A nanobody against a lancelet splicing factor, mutation by mutation

The starting design is a 125-residue nanobody modelled on serine/arginine-rich splicing factor 6-like isoform X1 from Branchiostoma floridae, or possibly one domain of it. All structures and effects on binding described here come from computer prediction, with no laboratory measurement behind them.

Target: MCGILLFLRKRYGPPARTNYRLIVEKLSSRCSWQDLKDYVRQAGEVTFADVHKQNRNEGIVDFATYRDMENARRKLDGTEIYGRKIKLVKS

Starting design: QVQLQESGGGLVQAGGSLRLSCAASGRTSSIDFMGWFRQAPGKEREFVATINLFRGSTYYTDSVKGRFTISRDNAKNTVYLQMNSLKPDDTAVYYCAAIVLGGRSYYYYQGSIYWGQGTQVTVSS

Computed backbone of the complex, before any changes:
Amino acid sequence: MCGILLFLRKRYGPPARTNYRLIVEKLSSRCSWQDLKDYVRQAGEVTFADVHKQNRNEGIVDFATYRDMENARRKLDGTEIYGRKIKLVKS
Amino acid sequence: QVQLQESGGGLVQAGGSLRLSCAASGRTSSIDFMGWFRQAPGKEREFVATINLFRGSTYYTDSVKGRFTISRDNAKNTVYLQMNSLKPDDTAVYYCAAIVLGGRSYYYYQGSIYWGQGTQVTVSS
């Protein structure tokens, strides 16, 4: 099992982490990391997402490319998830 | 949170063709990759093909290149494996897999991989 995942990562994924990160602020506490990933995927290829680590109203999203990150920032900053406007900040 | 249902397996003569389908349900918008693995009796499960659901890029194991094609229909949350020029060595149970990235358990190797129950492909000589 672990060898299969490593193989797929090497062949199909960007590096597990990238420098193309947005911090998502004002995130609803009801927003799961899956919700955030699904929402942001409309603007770019997401390689990682997580929410509510040390701050319940923040999340992070990593993108495959710089263009994906910038497209997401331009199109999604100030839009709503669960009725709350989010703010997208470059890391 | 993802369920996978394979179909399309069966008995076929060597040189023949089959098309496998894998329908995903549940939290399908979170899936990053889908693919096919196979397992013959007494052997380890081996990788066959995969597709990146965002980019559409594909990858195949060497023994199936030029004969098998993976494709997708995102509207139906379904991937297909078109298998042409089948050989007896292709006989196996074929499993669909879905890979979801992210969250606290969330590196590739600690992310979720979901498996279907498998569909039998038998290639007679």

Residues are numbered sequentially along each chain, without an antibody numbering scheme. CDR1 lies along the target's helix from W33 to R41, and CDR2 reaches the loop at G44 and E45. CDR3 meets the strand at F48 and A49, and joins CDR2 and the framework in covering the helix from I4 to Y12. Each variant is compared with the parent sequence, the highest-ranked design up to that point.

1. What does D32->E + G103->T do in CDR1 and CDR3? Prediction: The variant ranks far lower. In the parent, D32 forms a salt bridge with target K37, and G103 makes a backbone hydrogen bond with target A49. The variant has no reliable placement, and either the longer acid or the branched threonine could be responsible.

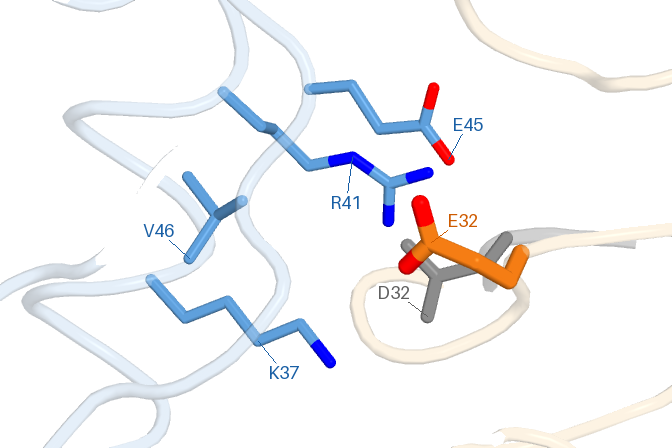
D32->E near target K37, R41 and E45, with the old side chain gray, the new one orange and target residues blue. Dashes in these pictures mark polar contacts in a single prediction; the text follows the consensus of the predictions, so the two can differ.

2. How does S29->D + T50->R fare in CDR1 and CDR2? Prediction: The pair is computed to be strongly unfavorable. S29 hydrogen-bonds to target D38, and T50 rests against target Y12. Aspartate might repel D38 and arginine might crowd Y12, but there is no dependable model of the complex to check.

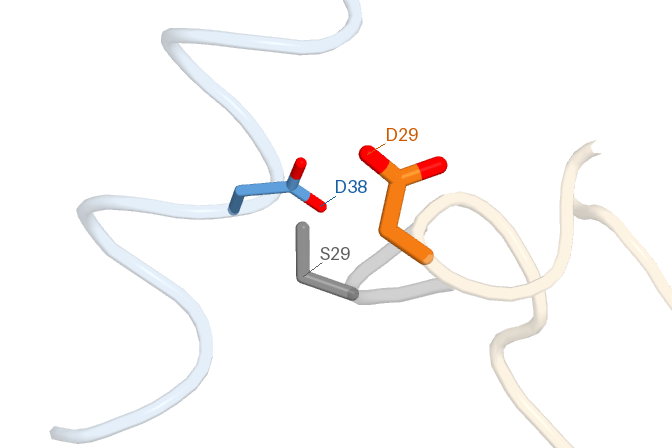
S29->D beside target D38.

3. What about S30->Q in CDR1? Prediction: The rank is essentially unchanged. Glutamine keeps hydrogen bonds to target K37 and D38 and also reaches target Q34, while the backbone bond to D38 goes. The position seems to have room for a longer side chain, but the parent stays.

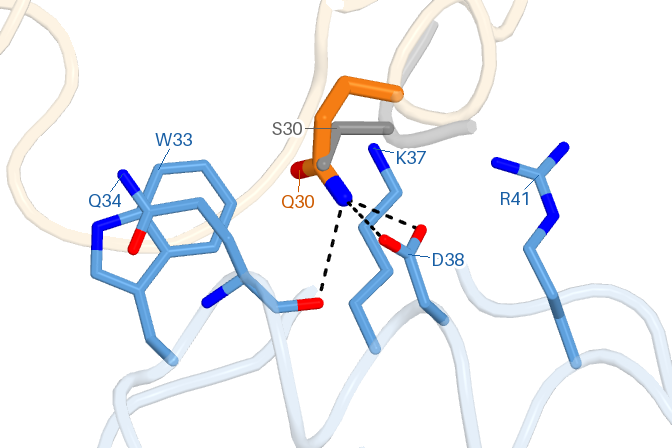
S30->Q among target Q34, K37 and D38.

4. What follows from D32->E + Y59->N in CDR1 and CDR2? Prediction: This variant ranks much lower, and its position on the target is uncertain. Asparagine is probably too small to cover target F7, R11 and Y12 as Y59 does. However, D32->E again alters the partner of target K37, so the causes cannot be separated.

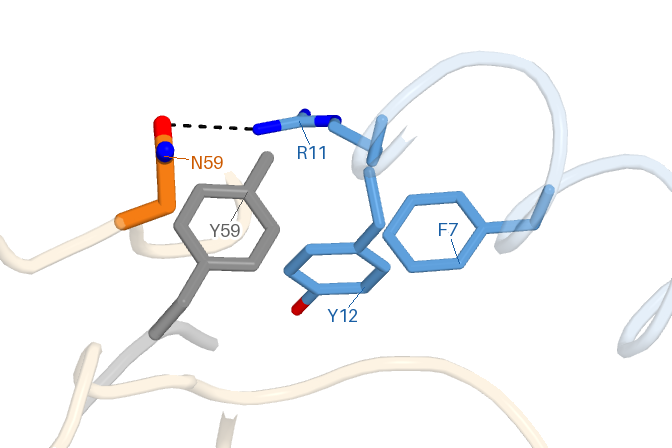
Y59->N near target F7, R11 and Y12.

5. How does R27->T + L101->E compare, in CDR1 and CDR3? Prediction: It ranks lower, with no clear binding arrangement. Threonine cannot replace the salt bridges from R27 to target D35 and D38. Glutamate also brings a charge to position 101, whose backbone bonds to target K37 in the parent. Either could contribute.

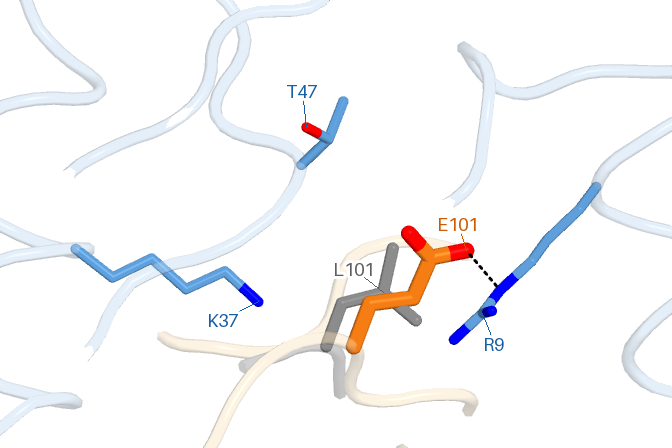
L101->E near target R9, K37 and T47.

6. What happens with S30->L + Y59->E in CDR1 and CDR2? Prediction: The combination is computed to be favorable. L30 gives up hydrogen bonds to target D38 but lies against target Q34 and K37, keeping its backbone bond to K37. E59 trades aromatic packing for a salt bridge with target R11. Elsewhere, binder L101 gains contact with target T47, and binder I31 loses its bond to target R41. Nonpolar contact and charge pairing may both help, and both mutations enter the parent sequence.

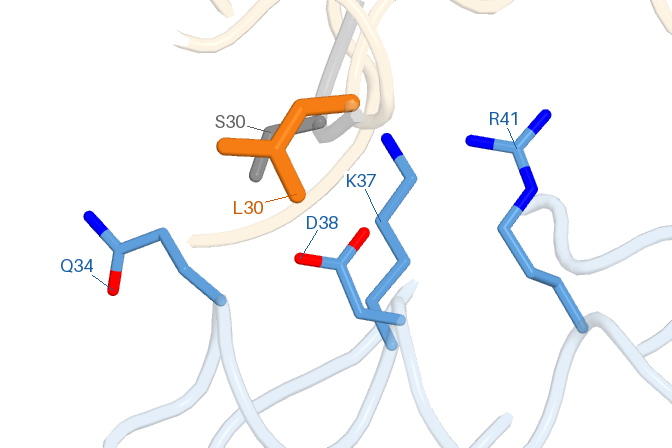
S30->L among target Q34, K37 and D38.

7. Where does R27->H + L30->F + N52->Q land, across CDR1 and CDR2? Prediction: Far lower than the parent, without a trustworthy pose. Histidine is a weak substitute for arginine beside target D35 and D38, phenylalanine is bulkier than leucine, and glutamine lengthens the side chain that hydrogen-bonds to target E45. Their individual effects are unknown.

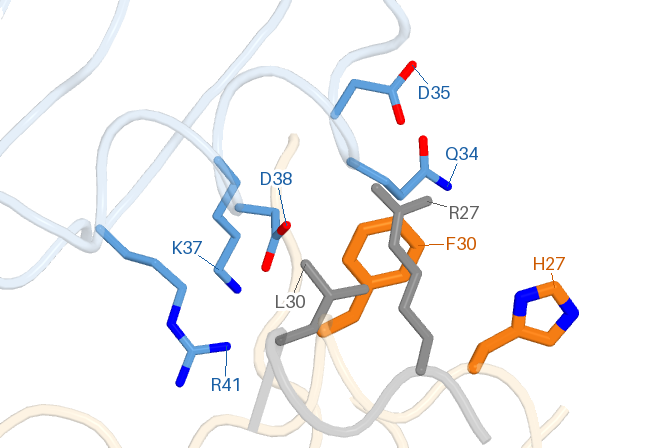
L30->F and R27->H along target Q34, D35, K37 and D38.

8. What is the effect of F54->L in CDR2? Prediction: On its own, it is computed to be highly unfavorable, and the complex is no longer well defined. F54 lies over target G44 and E45. Glycine leaves the backbone exposed, and a flat ring probably covers it better than branched leucine can.

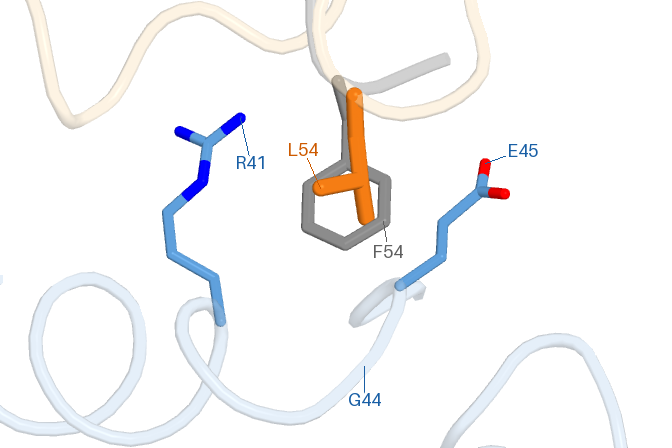
F54->L by target R41, G44 and E45.

9. And L30->I + N52->S, in CDR1 and CDR2? Prediction: The variant ranks much lower and finds no convincing placement. Isoleucine branches closer to the backbone than leucine, which may disturb the fit against target Q34 and K37. Serine may be too short to reach target E45.

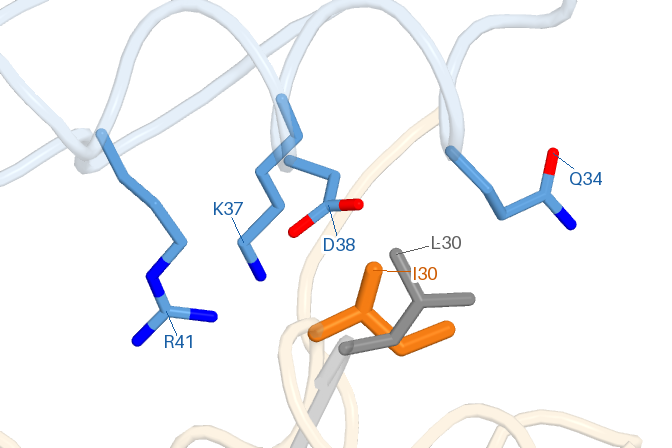
L30->I near target Q34, K37 and D38.

10. What does G102->I do in CDR3? Prediction: This mutation alone ranks far lower, leaving the pose unresolved. G102 only grazes target W33, T47, F48 and A49. The likely explanation is that isoleucine does not fit there, or that the loop needs a backbone shape glycine allows.

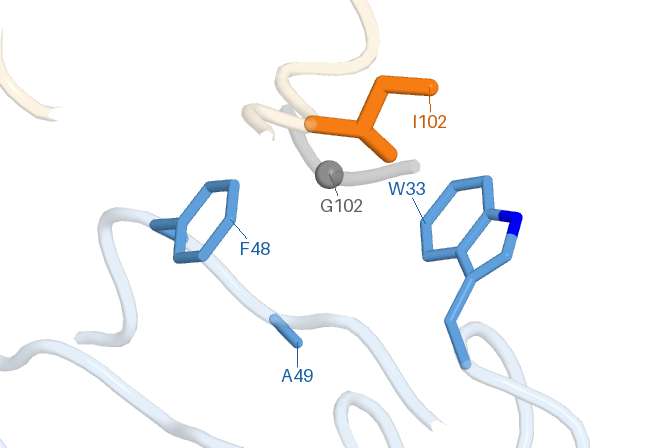
G102->I next to target W33, F48 and A49.

11. How does D32->H + L101->E fare in CDR1 and CDR3? Prediction: It is computed to be unfavorable. The nanobody shifts, and H32 meets target E45 and T47 instead of forming a salt bridge with target K37. E101 keeps the backbone bond to K37 but loses leucine's contact with target Y12 and T47. Both losses may matter.

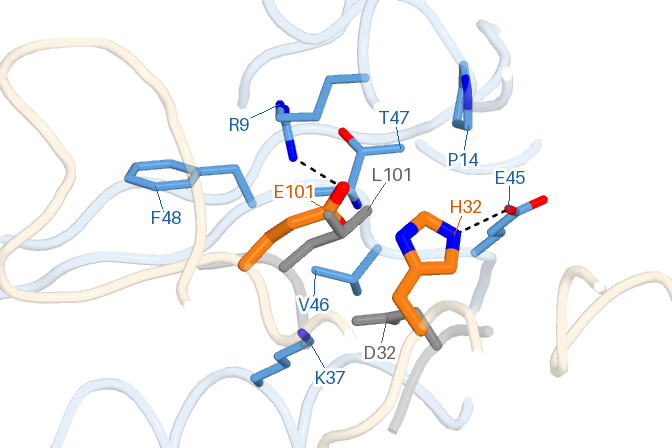
L101->E and D32->H around target K37, E45 and T47.

12. What comes of R104->K in CDR3? Prediction: The variant ranks higher. Arginine has no persistent contact with the target, and lysine only brushes target D50. Their charges are complementary, but so faint a contact does not explain the gain. K104 is carried forward.

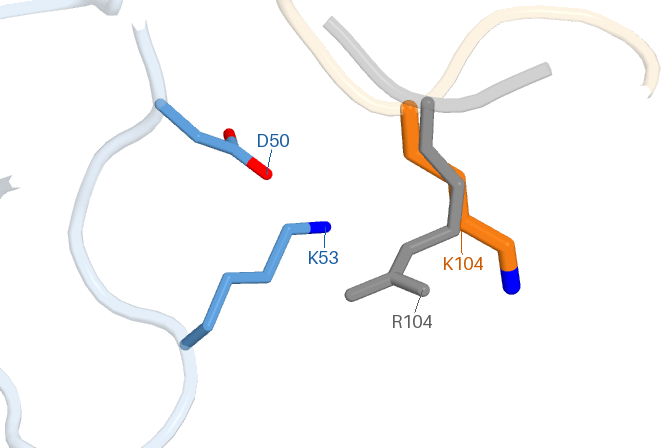
R104->K near target D50 and K53.

13. What about L30->S + F54->R + Q110->G, spanning all three CDRs? Prediction: The set is computed to be very unfavorable, and its docking is uncertain. It removes the leucine against target Q34 and K37 and the ring over target G44 and E45. Q110 has no lasting target contact, though glycine could loosen its loop.

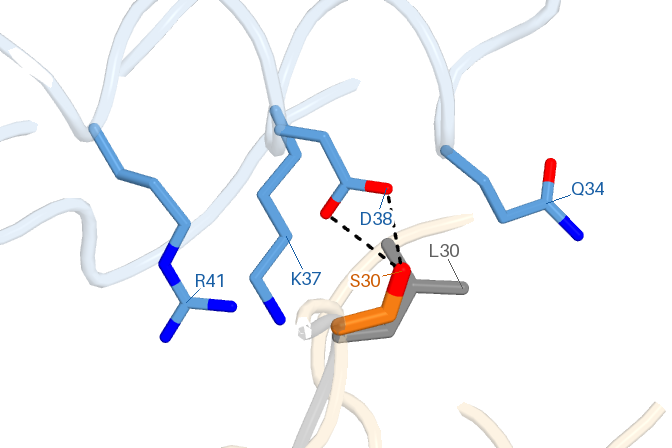
L30->S beside target Q34, K37 and D38.

14. How does L101->N + Y107->I + Y108->H compare, all in CDR3? Prediction: It ranks higher. N101 keeps the backbone bond to target K37, hydrogen-bonds to the backbone of target Y12, and nestles against target G13 and P14. Binder T50 also gains a hydrogen bond to Y12. The two tyrosines only skim P14, and their replacements make no stable contact. The contacts point to N101, though it is not tested alone here. All three mutations join the parent sequence.

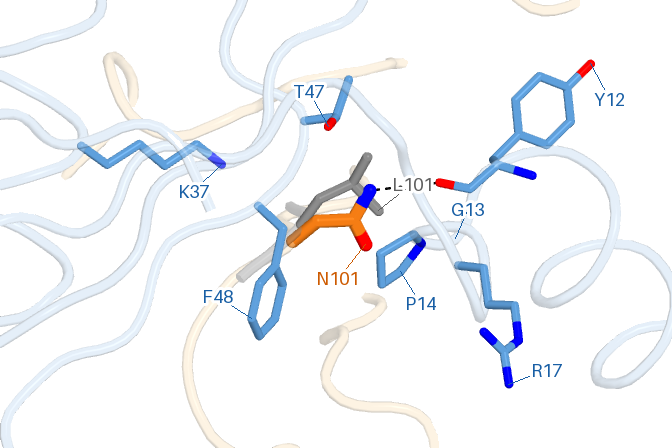
L101->N among target Y12, G13, P14 and K37.

15. What follows from F54->R + N101->A + Q110->Y in CDR2 and CDR3? Prediction: The variant ranks far lower. R54 still covers target G44 and E45 and bonds to the backbone of target R41, but sits close to that residue's positive charge. A101 touches target F48 and loses the hold on target Y12, G13 and P14, while Y110 scarcely reaches target R9. Repulsion and the lost hydrogen bond are both plausible causes.

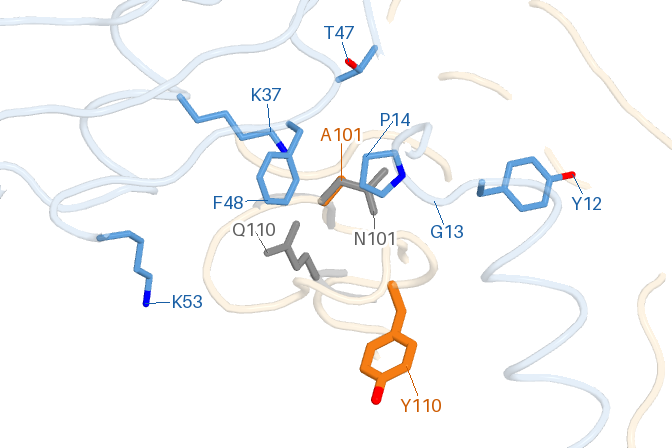
N101->A and Q110->Y, with target Y12, G13, P14 and F48.

16. What happens with N52->D + G103->S in CDR2 and CDR3? Prediction: The pair is computed to be strongly unfavorable, with no credible bound arrangement. Aspartate would put a negative charge where N52 bonds to acidic target E45. Serine might crowd the backbone pairing with target A49.

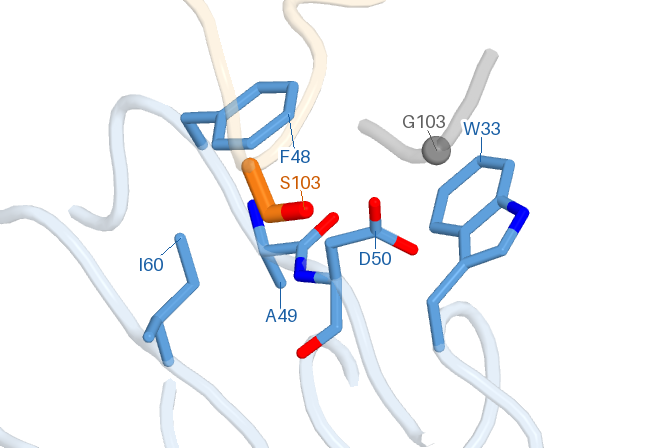
G103->S near target W33, F48 and A49, with the variant laid onto the earlier design's pose.

17. Where does L30->S + E59->Y + Y109->D land, with a mutation in each CDR? Prediction: Much lower than the parent. Restoring the starting residues at 30 and 59 gives up packing against target Q34 and K37 and the salt bridge to target R11. D109 touches target R17 in place of the tyrosine's partners, target L8, R9 and G13. Binder T50 and N101 also lose their bonds to target Y12, so the losses are widespread.

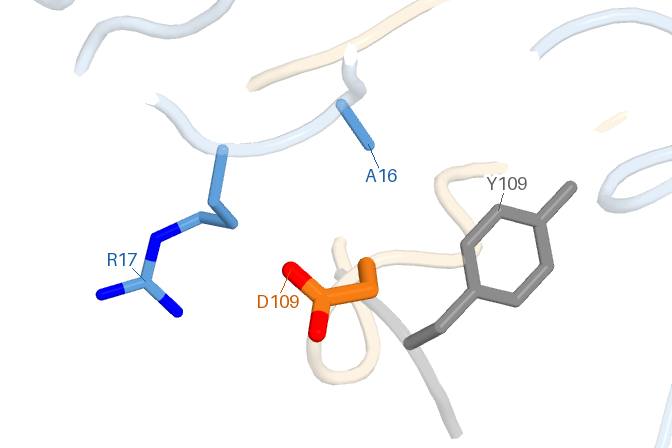
Y109->D near target A16 and R17, with the old binder laid onto the new pose.

18. What is the effect of N101->Q in CDR3? Prediction: The variant ranks lower. Glutamine keeps the hydrogen bonds to target Y12 and K37 but loses the close fit against target G13 and P14. Binder Y106 gains contacts with Y12 and G13, while binder Y109 and W115 lose contacts with target R9 and L8, respectively. One extra carbon appears enough to unsettle the loop.

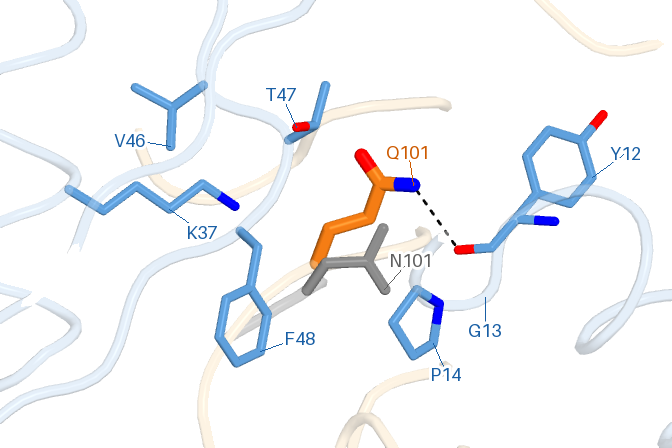
N101->Q among target Y12, G13, P14 and K37.

The best design is variant 14, which carries S30->L + Y59->E + L101->N + R104->K + Y107->I + Y108->H. It ranks far higher than the start, and its interface is predicted with confidence.

Final design: QVQLQESGGGLVQAGGSLRLSCAASGRTSLIDFMGWFRQAPGKEREFVATINLFRGSTEYTDSVKGRFTISRDNAKNTVYLQMNSLKPDDTAVYYCAAIVNGGKSYIHYQGSIYWGQGTQVTVSS

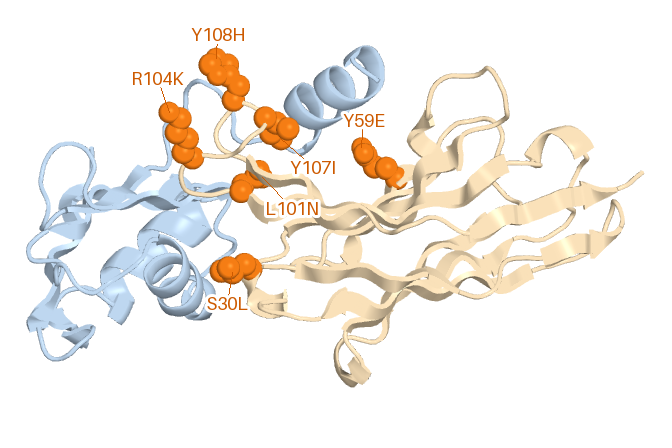
The whole final complex, with the target pale blue, the binder pale orange and side chains that differ from the start as orange spheres.

So what does this target want? Along its Q34 to R41 helix, the predictions favor binder R27 and D32 for charge pairing, a small hydrogen-bonding S29, and leucine at 30. At its G44 and E45 loop, they favor a neutral amide at binder 52 and a flat ring at 54. Its N-terminal helix suits nonpolar cover from binder F33, F37, F47, I99, Y109, I113 and W115, with T50 bonding to target Y12 and E59 pairing with target R11. In CDR3, the predictions favor a short amide at 101, glycines at 102 and 103 beside the target strand, and lysine over arginine at 104.

The clearest things to avoid, each tested alone, are leucine at binder 54, isoleucine at 102 and glutamine at 101. Combined mutations also caution, less certainly, against disturbing the salt bridges or placing like charges near target D38, R41 and E45.